The target was the DMSO/TMAO reductase YedYZ molybdopterin-dependent catalytic subunit, or possibly one domain of it.

Target sequence: MTFLKSMKTFVVGVAVMGATAFSQITAQEQVEVSDAELDKIAAAFQDIQKVNMEAQQQVMATVKESGFDPNRFNEMYQASASAEQTVEASDEEKQRFGEVMGKIQEMQTGFMKQIQEIISKEGLTMERYEKIAMALQTDADLQGRLRAAMEQKP

Starting minibinder: MSKKKKDKIRLKLVILLLLLILLIFEAQNDPPNDPNYFWYLLMLGLFVQDFAKDVKDDEEYAEKAKKVKDIVSSFMKNFYKRFYKNKKKKKKKD

Predicted complex (target, then binder):
């Protein structure tokens, strides 16, 4: 009970924190999303999930093929993202880390292009996509509708 | 900013927003030891960094990008703190 409650509280806290802060970034407008629009977004999400899974496999393979233990790579990434954390690493290991990060950034460009193509197929304008995506950050009922729509499309 | 740059920014923002929703869905499925969470945090951090670089020349978008960067960094730190500590405890136990 306590562990599961902590996990749910963490997930809800993360979602609420992001939703609140994101509302401060843009003027928040409640947007009504039709079932037809949601079906288009659900189809895009299913395809994005496939690209995402393939990208995860390629990124992990790139890390491992470079001779990096994934846990060690994560430690170095955490240190590079936080001034409060340091990691003891040789100049050679730091150079290898930088080279692998460069490869991953190049791969990211390719993944983003694939996602762009998926988004463009569904017939929504990019402006409409943006409005719906913003609403999805803060609207749990809309999130639930999207998840349900994704399950209806095998 | 030019129309071409504005379209690029909107596209990246849409992609970022969709990836944040996928992260939320993945966290609800409860696979804390899945390598996918490691890749998610890495790619999301890189994407936010890239987005912040692209918008730094526009005062309004740069302010928004900094806030998004801080939010996503907080999400990644909190998520890793919960799951990364669990993996370190397993490793030290061995």
């Amino acid at each position: 009970m306590t562990f599961l409650k902590s996990m749910k509280t963490f997930v809800v806290g993360v979602a609420v924190m992001g939703a609140t802060a994101f509302s401060q970034i843009t003027a928040q407008e409640q947007v009504e999303v039709s079932d037809a629009e949601l079906d288009k977004i659900a189809a895009a999400f299913q395809d994005i999930q496939k690209v995402n899974m393939e990208a995860q496999q390629q990124v992990m393979a790139t890390v491992k093929e470079s001779g990096f233990d994934p846990n060690r790579f994560n430690e170095m990434y955490q240190a590079s993202a936080s001034a409060e954390q340091t990691v003891e690493a040789s100049d050679e290991e730091k150079q290898r880390f930088g080279e692998v990060m460069g490869k991953i950034q190049e791969m990211q460009t390719g993944f983003m292009k694939q996602i762009q193509e998926i988004i463009s197929k569904e017939g929504l304008t990019m402006e409409r996509y943006e409005k719906i995506a913003m609403a999805l950050q803060t609207d749990a009922d809309l999130q639930g509708r999207l998840r349900a729509a994704m399950e209806q499309k095998p | 900013m030019s129309k071409k740059k504005k379209d690029k920014i909107r596209l990246k923002l849409v992609i970022l927003l969709l990836l944040l929703i996928l992260l939320i869905f993945e966290a609800q499925n409860d696979p804390p030891n899945d390598p996918n969470y490691f890749w998610y945090l890495l790619m999301l951090g890189l994407f936010v960094q890239d987005f912040a670089k692209d918008v730094k020349d526009d005062e309004e978008y740069a302010e928004k990008a900094k806030k998004v960067k801080d939010i996503v960094s907080s999400f990644m730190k909190n998520f890793y703190k919960r799951f990364y500590k669990n993996k370190k405890k397993k490793k030290k136990k061995d």

The structures and binding effects described here, however plausible, were all computed rather than measured.

The first step made Tyr40→Ser and Phe47→Asn in the binder, which, per the model, probably did not alter affinity. Both sat on helix 2. Tyr40 had rested against the target's Asn52, whereas serine hydrogen-bonded to Gln56. Asn47 kept the ring's contact with target Met112 and added a hydrogen bond to Gln108. The new polar contacts may have offset the lost aromatic surface. The starting design remained the reference.

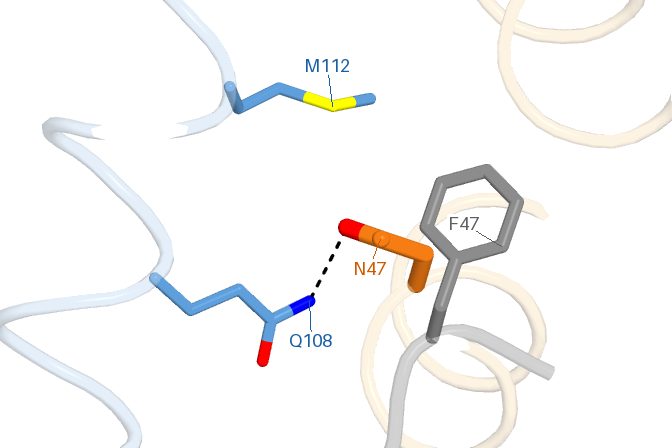
Phe47→Asn beside target Gln108 and Met112, with the old side chain gray, the new one orange and target residues blue. Each close-up shows one of several predicted models, with close polar atoms joined by dashes; the text follows the consensus of the predictions, so the two can differ.

Asn78→Lys and Tyr84→Phe, on helix 3, were predicted to preserve affinity. Asn78 had only grazed the target's Met17, and lysine found no steady partner. Without its hydroxyl, ring 84 lay against target Asn71 instead of Glu75. Neither swap was kept.

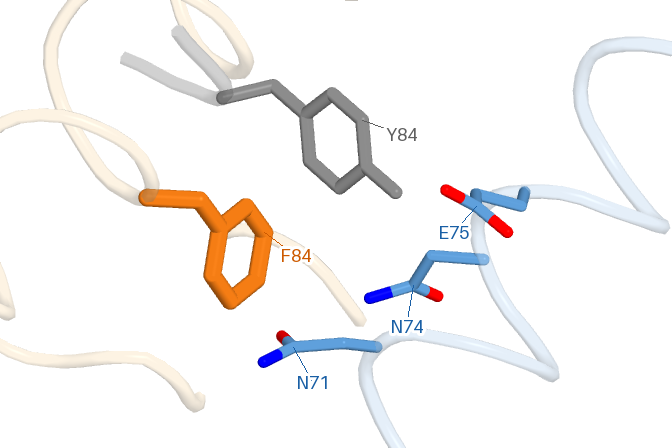
Tyr84→Phe near target Asn71, Asn74 and Glu75.

With Phe38→Met and Tyr80→Ile, predicted binding stayed put. Residue 38, on helix 2, still met the target's Asn74, and residue 80, on helix 3, still met Gln78. Aliphatic side chains apparently covered these polar neighbors about as well as rings. The reference stood.

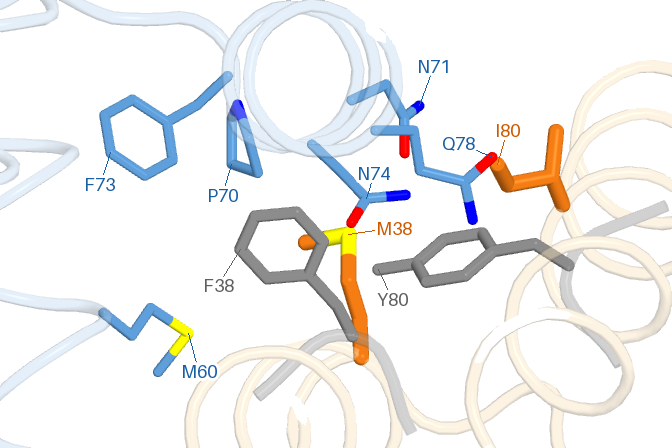
Phe38→Met and Tyr80→Ile with target Pro70, Phe73, Asn74 and Gln78.

Leu13→His and Leu18→Ile, both on helix 1, probably boosted affinity, according to the model. Leu13 had leaned on the target's Glu130; histidine hydrogen-bonded to that carboxylate, as leucine cannot, and also reached Met134. Ile18 retained the contacts with target Phe45 and Ile119 and added Ile48, suggesting that its branching suited this hydrophobic patch. Binder Trp39 also picked up Pro70. Either swap could have contributed, and the pair became the new reference.

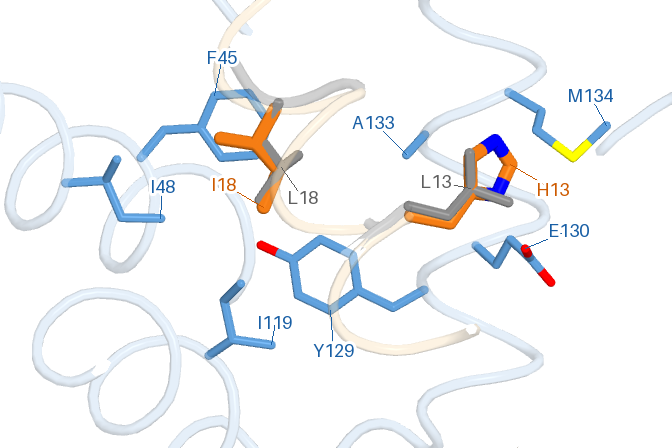
Leu18→Ile and Leu13→His among target Phe45, Ile48, Ile119, Glu130 and Met134.

Against that reference, Ala27→Ile and Gln28→Arg were predicted to reduce affinity. At this end of helix 1, isoleucine reached the target's Met7 and Val11, where alanine had no lasting contact. But Gln28 had hydrogen-bonded to target Arg147, and arginine put a second positive charge beside it. Repulsion and the lost bond seemed the likelier cause, though neither swap was tried alone. Both were dropped.

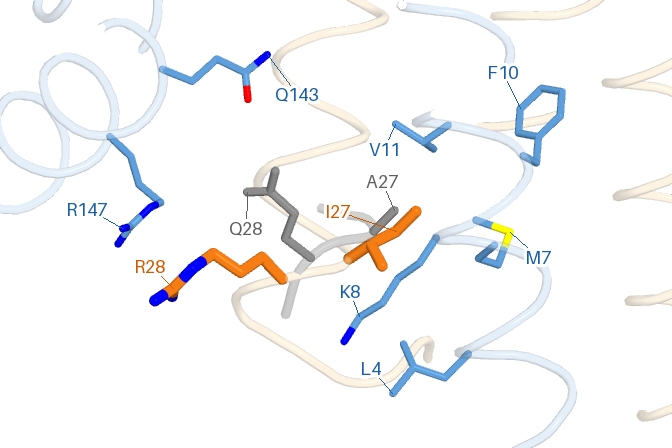
Gln28→Arg and Ala27→Ile with target Met7, Val11 and Arg147.

Combining Asn29→Ala with Phe47→Asn left computed binding about where it was. Asn29, in the loop after helix 1, gave up only a glancing contact with the target's Arg147. Asn47 stayed against target Gln108 and Met112 and again hydrogen-bonded to the glutamine. Binder Arg10 gained a salt bridge to Glu127, to no evident benefit, and the reference was retained.

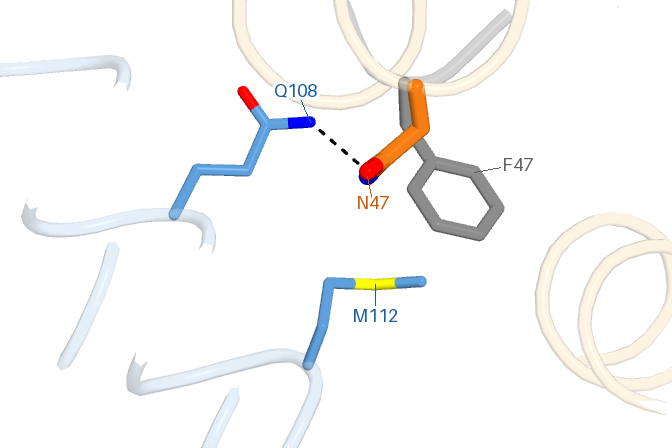
Phe47→Asn next to target Gln108 and Met112.

The model suggested that Asn29→Gln and Tyr84→Asp probably did not change affinity. Gln29 brushed the target's Lys8 instead of Arg147. In the reference, Tyr84 lay against target Asn71 and Asn74 and hydrogen-bonded to the latter; the short aspartate held neither. Those contacts seemed dispensable, but the swaps were not adopted.

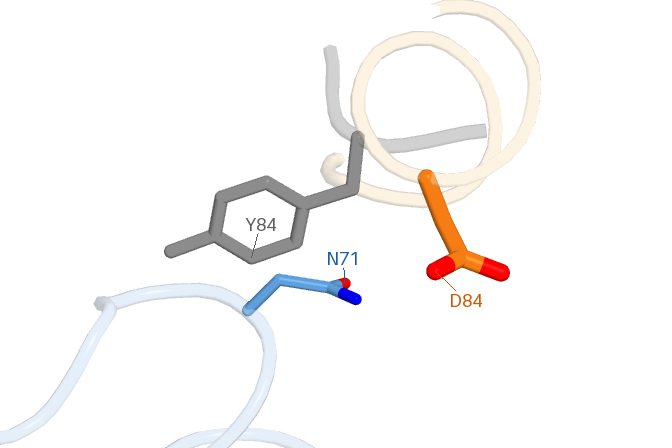
Tyr84→Asp near target Asn71, with the old binder laid onto the new pose.

Phe75→His and Lys88→Leu were expected to maintain the reference's affinity. The more polar histidine lost the contact with the target's Phe10, and leucine could not keep the salt bridge to Glu75. Although binder Tyr80 gained Gln85, the result suggested that these helix 3 positions bore little load. Neither swap went forward.

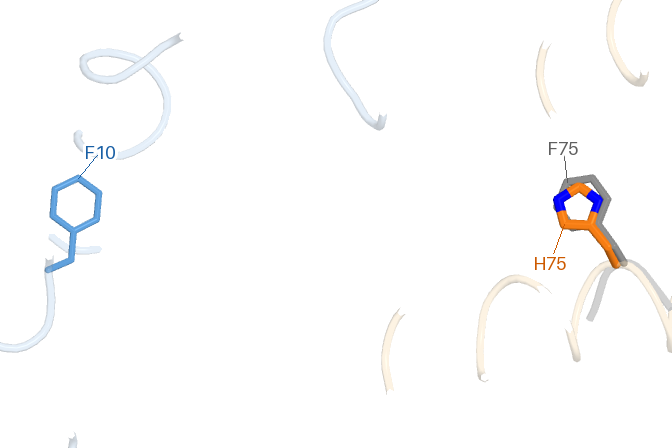
Phe75→His near target Phe10.

After Lys77→Glu and Phe79→Tyr, modelled binding held level. Lys77 had just skimmed the target's Gln78, and glutamate had no stable contact. Tyr79 lightly touched target Asn74, where phenylalanine had lacked a partner. The pose shifted and binder Tyr80 hydrogen-bonded to Gln85, but the reference stayed.

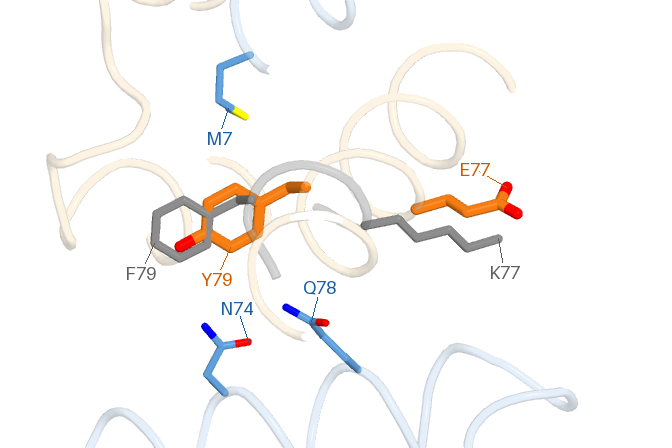
Phe79→Tyr and Lys77→Glu with target Met7, Asn74 and Gln78.

Per the model, His13→Leu and Glu26→Gln probably left affinity unchanged. The restored leucine gave up the hydrogen bond to target Glu130 and the contact with Met134, lying against Glu130 and Phe22 instead. Residue 26 traded a faint contact with target Gln49 for one with Gln56. The histidine's bond therefore looked inessential, hinting that Ile18 mattered more in the earlier gain, although the second swap clouded the comparison. The reference kept His13 and Glu26.

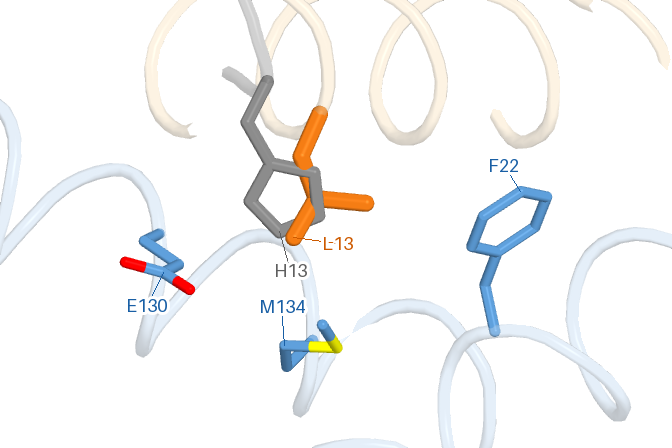
His13→Leu among target Phe22, Glu130 and Met134.

Phe25→Glu and Trp39→Leu were predicted to reduce affinity sharply. Phe25, on helix 1, had nestled among the target's Gln143, Leu146, Arg147 and Met150. Glutamate, poorly suited to a site lined by leucine and methionine, ended up against target Phe10, hydrogen-bonded to Gln49. On helix 2, Trp39 had spanned target Gln56, Val59, Met60, Val63, Pro70 and Phe73, of which the smaller leucine held only Val59 and Met60. The pose moved, with binder Leu17 losing Gln137 and Ile21 losing Leu136. Both rings had plausibly served as anchors, though their shares could not be separated. The pair was discarded.

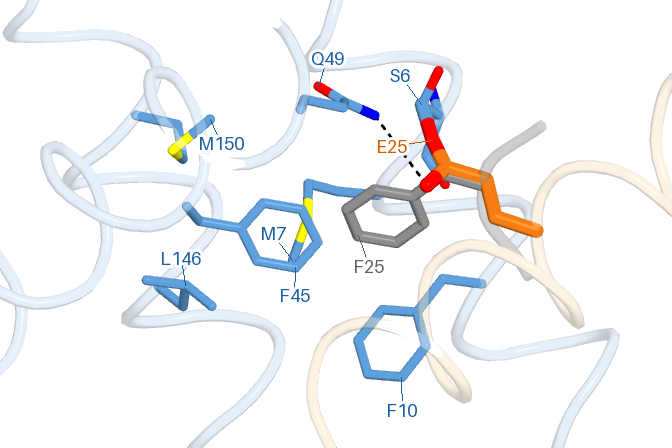
Phe25→Glu with target Phe10, Gln49, Leu146 and Met150.

With Lys77→Arg and Tyr84→Leu, predicted binding was essentially unmoved. Arginine reached the target's Gln85 in place of lysine's slight contact with Gln78. Leu84 lost target Asn74 and scarcely met Asn71, again suggesting that the tyrosine was optional. The reference did not change.

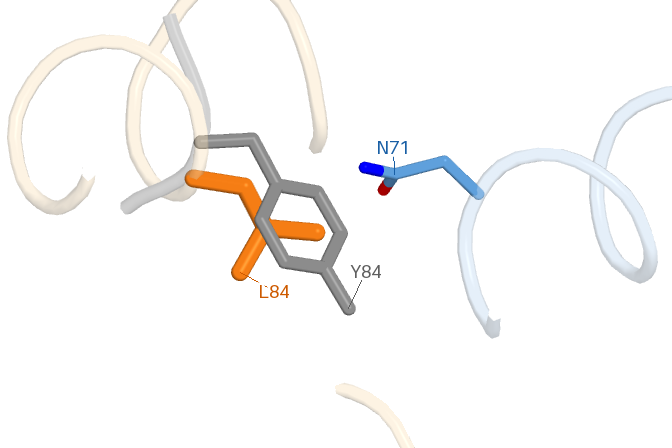
Tyr84→Leu near target Asn71, with the old binder laid onto the new pose.

Lys12→His together with Lys77→Arg probably lowered affinity, by the model's account. His12, on helix 1, touched the target's Met112 as lysine had. Arg77 contacted target Gln85, made a backbone hydrogen bond with Gln78, hydrogen-bonded to Ser82 and formed a salt bridge with Glu84, while binder Tyr40 lost a hydrogen bond to Asn52. The contacts did not really explain the decline. Since Arg77 had just been tolerated, suspicion fell on replacing the long, charged Lys12. Both swaps were set aside.

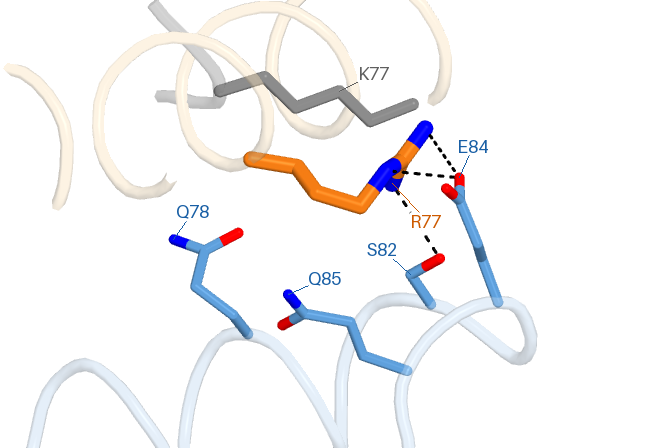
Lys77→Arg with target Gln78, Ser82, Glu84 and Gln85.

Ile15→Val and Phe47→Asn were predicted to enhance affinity. Ile15, on helix 1, had touched the target's Met112, Ile115, Gln116 and Ile119; valine kept just the first two. Asn47 now only skirted target Gln108, Phe111 and Met112. Elsewhere, binder Leu16, Leu19 and Arg82 gained Phe22, Asn52 and Phe10 respectively, while Ile18, Tyr40 and Leu46 each lost a contact. Perhaps two smaller side chains near Met112 let the helices settle better. Asn47 had brought no gain in its earlier pairings, which pointed to valine or the combination. This design became the reference.

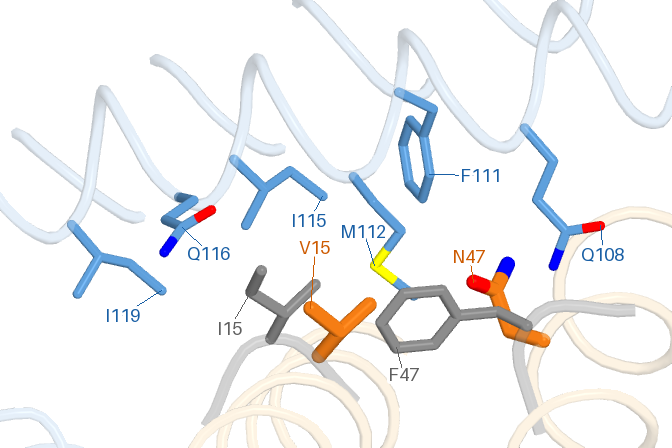
Ile15→Val and Phe47→Asn around target Gln108, Phe111, Met112 and Ile115.

On making Met43→Phe and Tyr84→Asp, computed binding went down. Phe43, on helix 2, kept methionine's contacts with the target's Gln56 and Val59 and added Ala55 and Phe111. Asp84 lost target Asn71, and helix 3 also lost contacts with Ala21 and Gln78. Because Asp84 had been tolerated in an earlier reference, the rigid ring was the likelier culprit, perhaps crowding a site that flexible methionine fitted. Neither swap was kept.

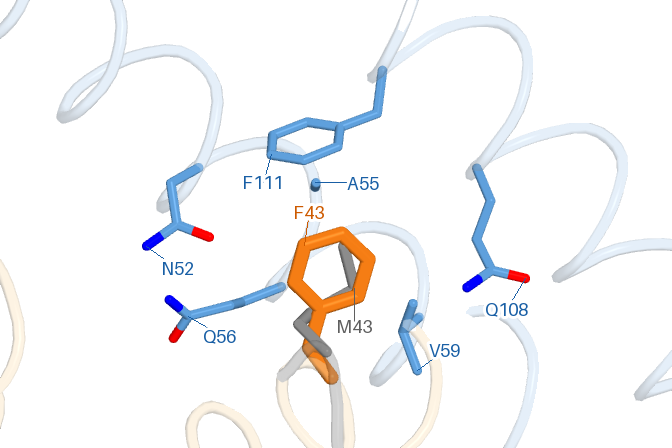
Met43→Phe among target Ala55, Gln56, Val59 and Phe111.

The best design overall thus carried Leu13→His, Ile15→Val, Leu18→Ile and Phe47→Asn. It was predicted to bind far better than the starting design, with a confidently modelled interface.

Final minibinder: MSKKKKDKIRLKHVVLLILLILLIFEAQNDPPNDPNYFWYLLMLGLNVQDFAKDVKDDEEYAEKAKKVKDIVSSFMKNFYKRFYKNKKKKKKKD

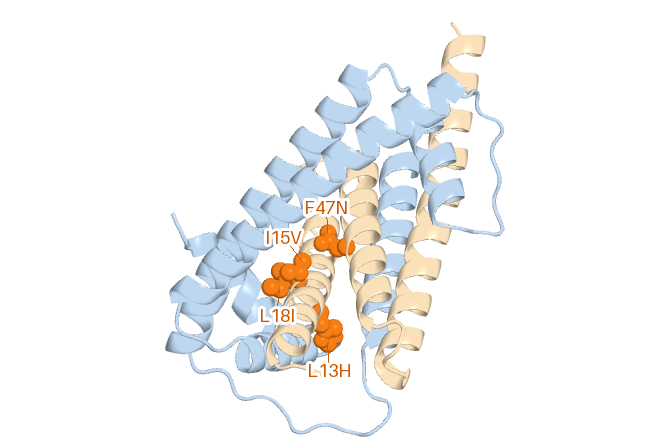
The whole final complex, with the target pale blue, the binder pale orange and side chains that differ from the start as orange spheres.

For this target, the predictions favored a largely hydrophobic interface carried by binder helices 1 and 2. The strongest candidate anchors were Phe25, against target Leu146 and Met150, and Trp39, across Val59, Met60, Val63 and Pro70. Between them, moderate aliphatic side chains did well: isoleucine at binder position 18 by target Phe45 and Ile48, methionine at 43 by Val59, and valine at 15, paired with asparagine at 47, near Met112. Binder Val14, Leu17 and Ile21 extended that surface but were never varied. The favored polar residues were a neutral hydrogen-bonding glutamine at 28 facing target Arg147, histidine or leucine at 13 by Glu130, and probably lysine at 12. The positions tried on helix 3 seemed permissive.

With the caveat that every swap came in a pair, the predictions argued against giving up both aromatic anchors, placing a positive charge beside target Arg147, or putting a bulky ring at binder position 43. Extra contacts alone were no reliable sign of better predicted binding.